The binder covers a largely helical surface of a HEPN domain-containing protein from Candidatus Desantisbacteria, where exposed phenylalanines and small side chains lie among arginines and glutamates.

Target sequence: MAKKYNSKDLIKYTVAQMKRRRYATAHAFWVFAFENFLEEAYKKVTGSEPDPNLTNREITDLLGRRGYNWRQLKNLNWKRNQIIHNAFINEDESGEFSRLTEELGYVIFNDKKSLKERKEEIDTELALE

Starting 63-residue minibinder: MTLKEIYKQFDKDVKDGKSLDEAFDNAIKRVKEAIKENPELKDEGILSLFEKLKKKMKKKGLI

Structure prediction before any mutation:
Amino acid sequence: MAKKYNSKDLIKYTVAQMKRRRYATAHAFWVFAFENFLEEAYKKVTGSEPDPNLTNREITDLLGRRGYNWRQLKNLNWKRNQIIHNAFINEDESGEFSRLTEELGYVIFNDKKSLKERKEEIDTELALE
Amino acid sequence: MTLKEIYKQFDKDVKDGKSLDEAFDNAIKRVKEAIKENPELKDEGILSLFEKLKKKMKKKGLI
């Protein structure tokens, strides 16, 4: 039976790969964390999985009507597109990816605790190590 | 091949200038080979993770 990775797992794995300086892999997990978050949030507010043909923009617009921070989600989606267009080569010299990762973490966990404060919660021993 | 090595090789492929399509295909191939060597990896869903991400990126025209 295949294990499903939810957005919380994937953002923790993103941090774990960043710690190991595997930034291409970290970017892949970041994108998957964001994609899974959108699907999870969509299901929470509608009761159904999103139609595979819905765009990230369409999902984000719906979530905004249901109480999510629409502008924040649009910004994250725009950054997700920038990540993919750069072919996952960003080494995070400016710290931008670290800041995007923390922002996504706040969205996914929906509380005031940063990913840095979750250091002990981030377990990379299984599939990622 | 371990998962750590698979992730490391994905990073190397990207740094070497391979297309994302090629880098994902290589990662998927390596995961499949790793599962043959160690079937317990199948239960962690790593193959599904790489395949799903590639499919979503391809659907949106990014690879």

All structures and outcomes here are computational predictions, and none has been confirmed by experiment. In each round, substitutions are made in the best binder so far, called the parent sequence. Residues belong to the binder unless assigned to the target.

In round 1, D11F/M57A scores far below the parent sequence. Asp11, in helix 1, hydrogen-bonds to the backbone of target Tyr23, Ala24 and Thr25, which phenylalanine cannot do. Met57, in helix 4, rests against target Ile84 and Phe88. The variant has no reliable placement, and either substitution could be responsible.

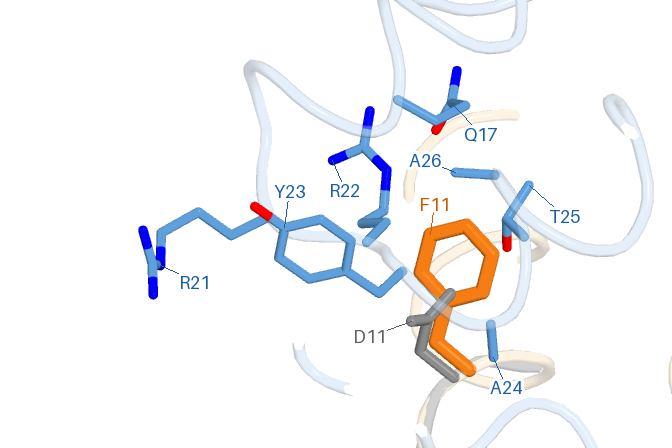
D11F, overlaid on the earlier pose, with the old side chain gray, the new one orange and target residues including Tyr23, Ala24 and Thr25 blue. The close-ups each come from a single predicted structure, whose polar contacts are dashed; only those that persist from model to model count as bonds in the text.

Round 2, Y7F/V14I/D43T, ranks much worse. In the parent sequence, Tyr7 of helix 1 lies against target Gln17, Thr25 and Phe29, Val14 touches target Ala24, and Asp43 of helix 3 shares a backbone hydrogen bond with target Lys3. The new complex is too uncertain to reveal a cause.

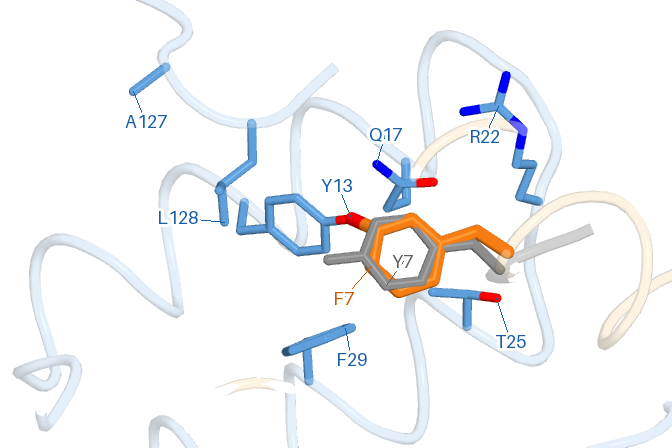
Y7F near target Gln17, Thr25 and Phe29.

K4E/D11E, in round 3, is predicted to impair binding severely. It removes the positive Lys4 of helix 1 from beside target Arg20, yet no dependable pose emerges. Glu11 keeps the charge of aspartate but may be too long to meet the same backbone groups.

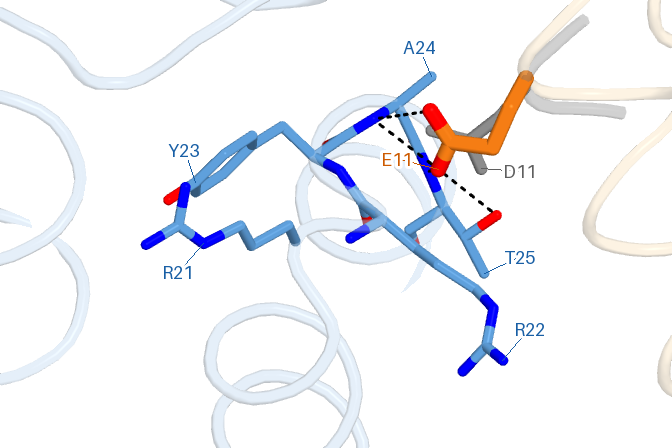
D11E beside target Arg22, Tyr23, Ala24 and Thr25.

In round 4, K52W/K56Q scores far lower. Both helix 4 lysines form salt bridges with target Glu39, and Lys56 also pairs with target Glu35. The variant cannot be placed with confidence, so the effects of lost charge and added bulk are unresolved.

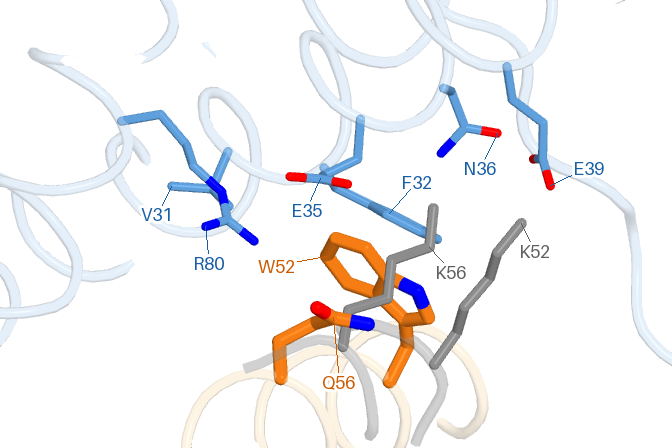
K52W/K56Q near target Phe32, Glu35 and Glu39.

Round 5 introduces V14M/K52Y and ranks far worse. Met14 preserves the contact with target Ala24, but Tyr52 gives up the lysine's contacts with target Phe32 and Glu39. Met57 and Lys59 also lose interactions, suggesting that helix 4 is unsettled.

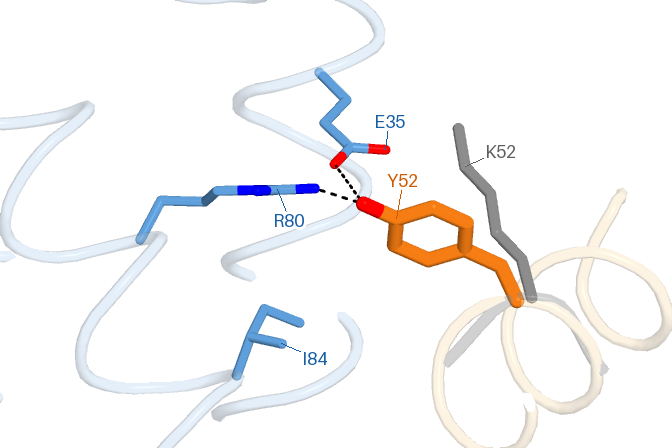
K52Y, with the old binder overlaid on the new pose, near target Glu35, Arg80 and Ile84.

Predicted binding diminishes sharply with Y7F/I28Y/K56F in round 6. These substitutions remove the Tyr7 hydroxyl, enlarge a helix 2 residue outside the interface and eliminate the charge that paired with target Glu35 and Glu39. Without a credible pose, the contacts cannot explain the decline.

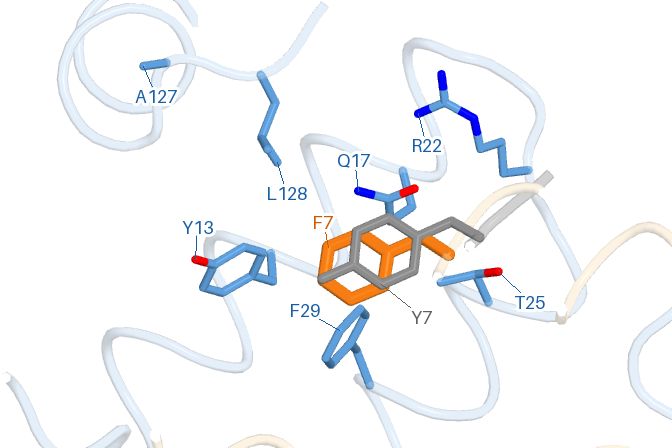
Y7F among target Tyr13, Gln17, Thr25 and Phe29.

In round 7, D43I/E44K scores far below the parent sequence, still the starting design. These helix 3 positions lose their backbone hydrogen bonds to target Lys3 and Tyr5, and Lys44 only grazes target Ala2. Since the lost bonds involve the main chain, a shift in binder position is a plausible cause.

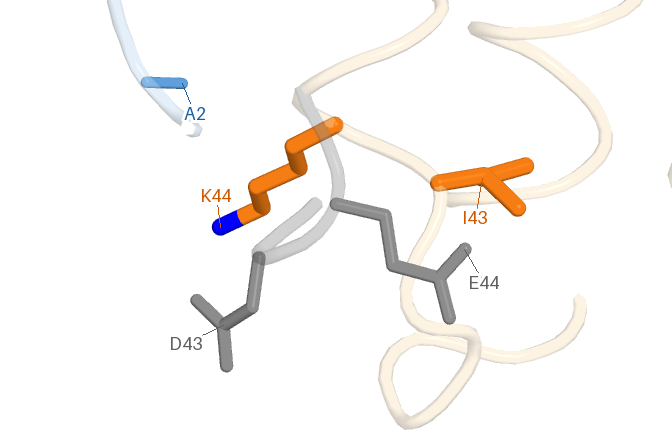
D43I/E44K near target Ala2, with the old binder overlaid on the new pose.

Round 8, K8D/K56M, ranks better and supplies the new parent sequence. Lys8 in helix 1 only brushes target Arg22, whereas Asp8 forms a salt bridge with it. Met56 stays against target Glu35 without the lysine's salt bridges. The new charge pairing may outweigh that loss, although neither substitution is tested alone.

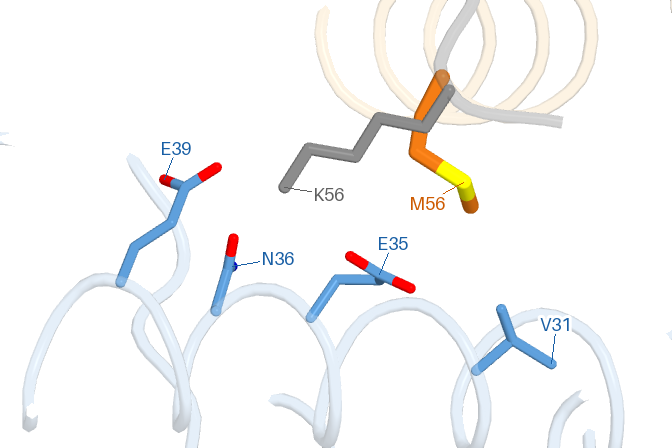
K56M near target Val31, Glu35 and Glu39.

K4E/V14I/V31F, in round 9, is predicted to improve binding and is carried forward. Glu4 exchanges a like-charge approach to target Arg20 for a salt bridge with target Arg22, consistent with this basic patch favoring acids. Ile14 still meets target Ala24, and position 31 in helix 2 remains outside the interface. K4E is therefore tolerated here, which points toward D11E as the problem in round 3.

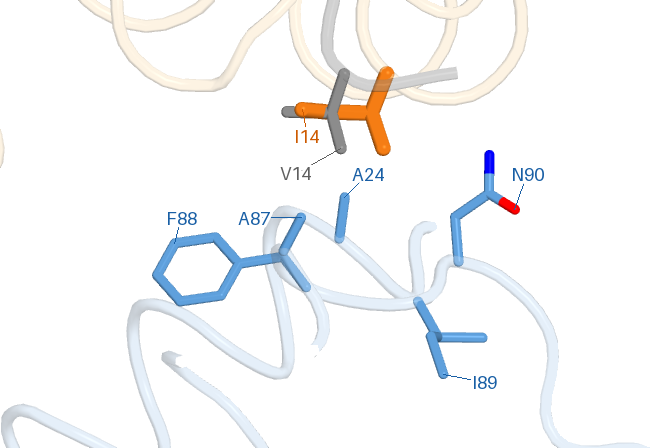
V14I near target Ala24, Ala87 and Phe88.

In round 10, K52A/L62D scores above the parent sequence and replaces it. Lys52 has by now no lasting target contact, while the small Ala52 fits against target Phe32. In the C-terminal loop, Asp62 keeps the leucine's contact with target Ile84 and adds a salt bridge to target Arg80. Lys60 also pairs with target Glu35, so both packing and charge may contribute.

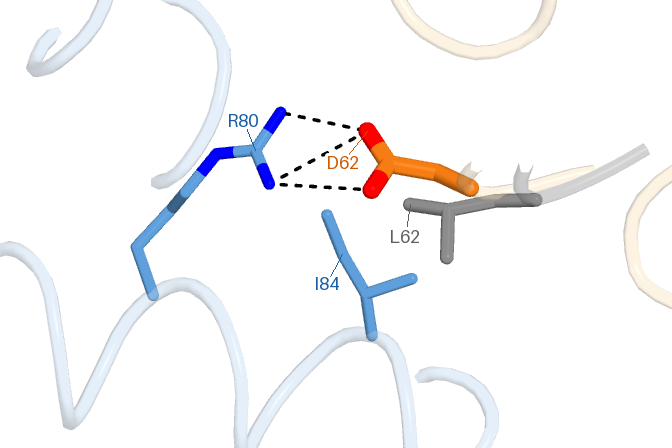
L62D beside target Arg80 and Ile84, with the old binder overlaid on the new pose.

Round 11, F50P/A52L/L53F, ranks much worse. Pro50 loses the contact with target Phe29, and although Leu52 and Phe53 still meet target Phe32, position 53 leaves target Ala28. The binder shifts, possibly because proline distorts helix 4 or the larger side chains crowd the interface.

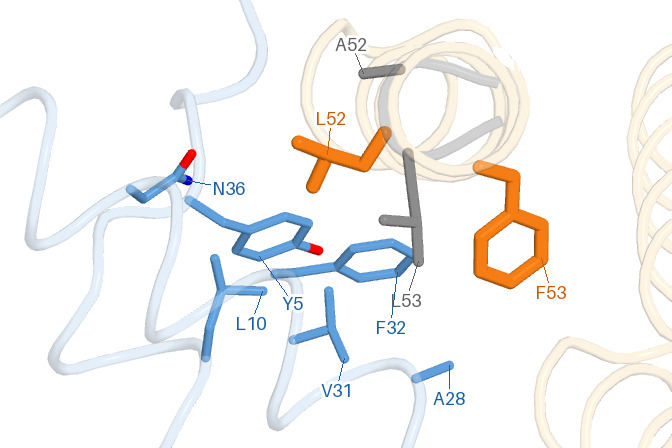
A52L/L53F near target Tyr5, Ala28 and Phe32.

With E44P/D62E, round 12 scores below the parent sequence. Position 44 has no stable target contact before or after, and Glu62 retains the interactions with target Arg80 and Ile84. The contacts do not explain the decline, though proline may strain helix 3.

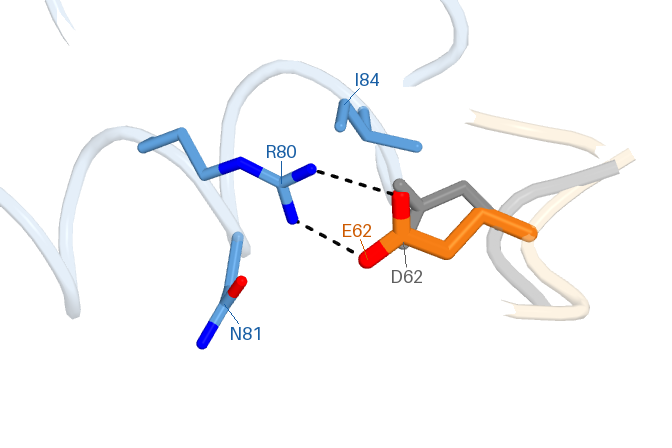
D62E beside target Arg80, Asn81 and Ile84.

In round 13, Y7L/L53I is predicted to boost binding, and both substitutions enter the parent sequence. Leu7 touches only target Arg22, giving up the tyrosine's contacts with target Gln17, Thr25 and Phe29. Ile53 keeps target Ala28 and Phe32 and gains target Phe29, while Met56 now reaches target Phe32. Closer nonpolar packing by helix 4 may compensate for the smaller footprint at position 7.

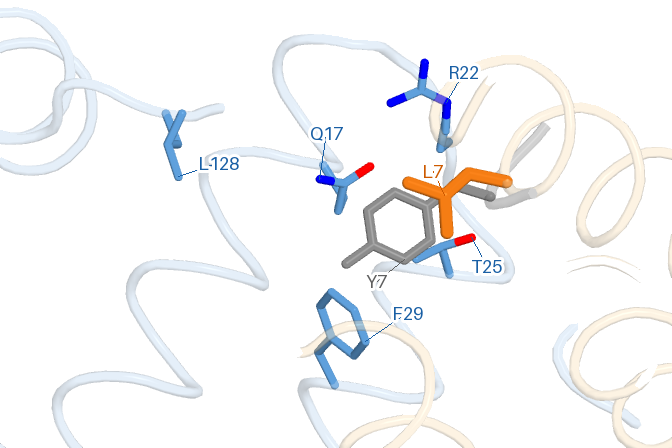
Y7L near target Gln17, Arg22, Thr25 and Phe29.

D11L/F24I ranks far worse in round 14. Leu11 touches target Ala24 but cannot reproduce the aspartate's hydrogen bonds. Ile24, in helix 2, loses the phenylalanine's contact with target Phe88, and Phe10 also parts from that ring. The polar and aromatic losses could both matter.

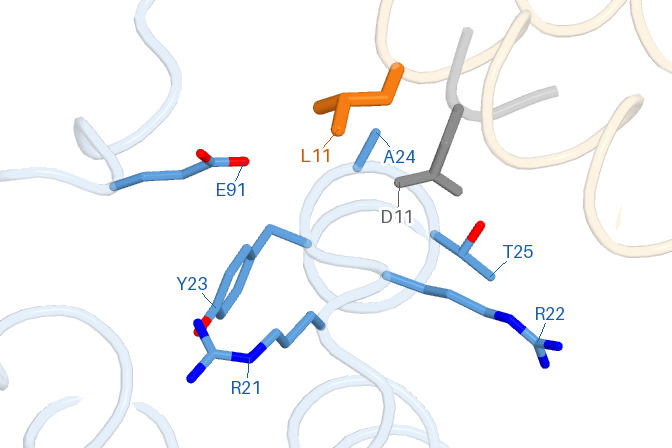
D11L beside target Arg22, Tyr23, Ala24 and Thr25.

Round 15, L20W/M56Y, is predicted to diminish binding. Leu20 in helix 2 meets target Ala87 and Phe88, whereas Trp20 spreads over target Ala28, Ile84, Ala87 and Ile89. Tyr56 adds hydrogen bonds to target Glu35 and Arg80. However, positions 10, 14, 20 and 24 all lose target Phe88, suggesting that enclosing this ring is worth more than the added contacts.

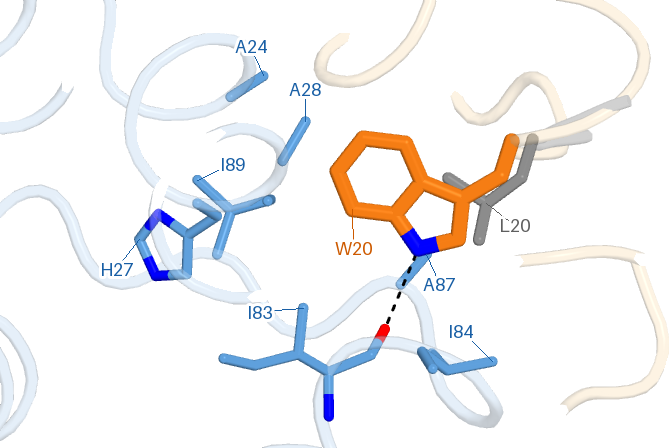
L20W among target Ala28, Ile83, Ile84, Ala87 and Ile89.

In round 16, L7W/I14Y/L20V scores far below the parent sequence. Trp7 stays on target Arg22, Tyr14 trades target Phe88 for target Ala87, and Val20 only skims target Ile84. Phe10 and Phe24 again separate from target Phe88, and Lys15 loses its salt bridge to target Glu91. Disruption of the same nonpolar cluster is a likely contributor.

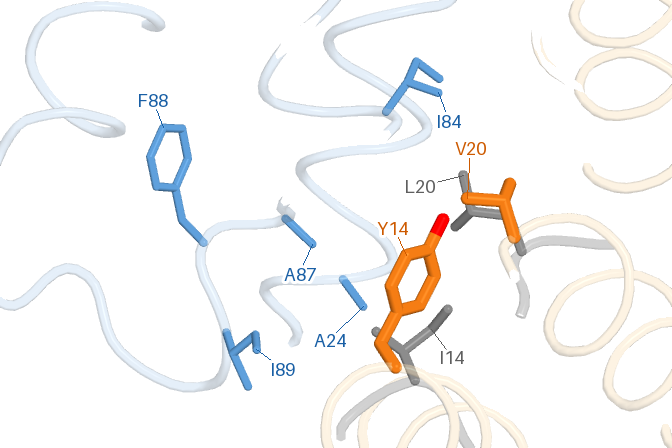
I14Y/L20V near target Ala24, Ile84, Ala87 and Phe88.

The best design overall is that of round 13, which carries K4E/Y7L/K8D/V14I/V31F/K52A/L53I/K56M/L62D. It ranks far better than the starting design, and its interface is predicted with confidence.

Final sequence: MTLEEILDQFDKDIKDGKSLDEAFDNAIKRFKEAIKENPELKDEGILSLFEAIKKMMKKKGDI

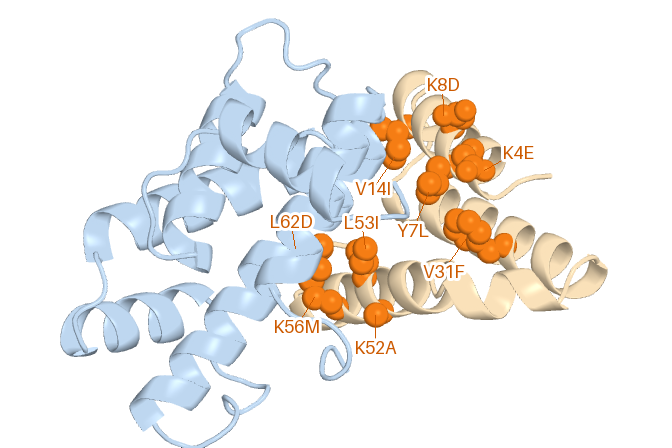
The final complex, with the target pale blue, the binder pale orange and side chains that differ from the start as orange spheres.

The predictions favor a binder with aspartate at position 11, hydrogen-bonded to the target backbone from Tyr23 to Thr25, and with nonpolar Phe10, Ile14, Leu20 and Phe24 gathered around target Phe88. Along helix 4, they favor Leu49, Phe50, a small residue at 52, isoleucine at 53 and methionine at 56, together covering target Phe29 and Phe32. Complementary charges border this core: Asp8 and Asp62 face target Arg22 and Arg80, and Lys15 and Lys60 face target Glu91 and Glu35. Changes to avoid include replacing Asp11, putting proline in a helix, placing bulky residues at 52 or aromatic ones at 56, and resizing side chains in ways that uncover target Phe88. Because every round combines substitutions, each single-position preference remains an inference.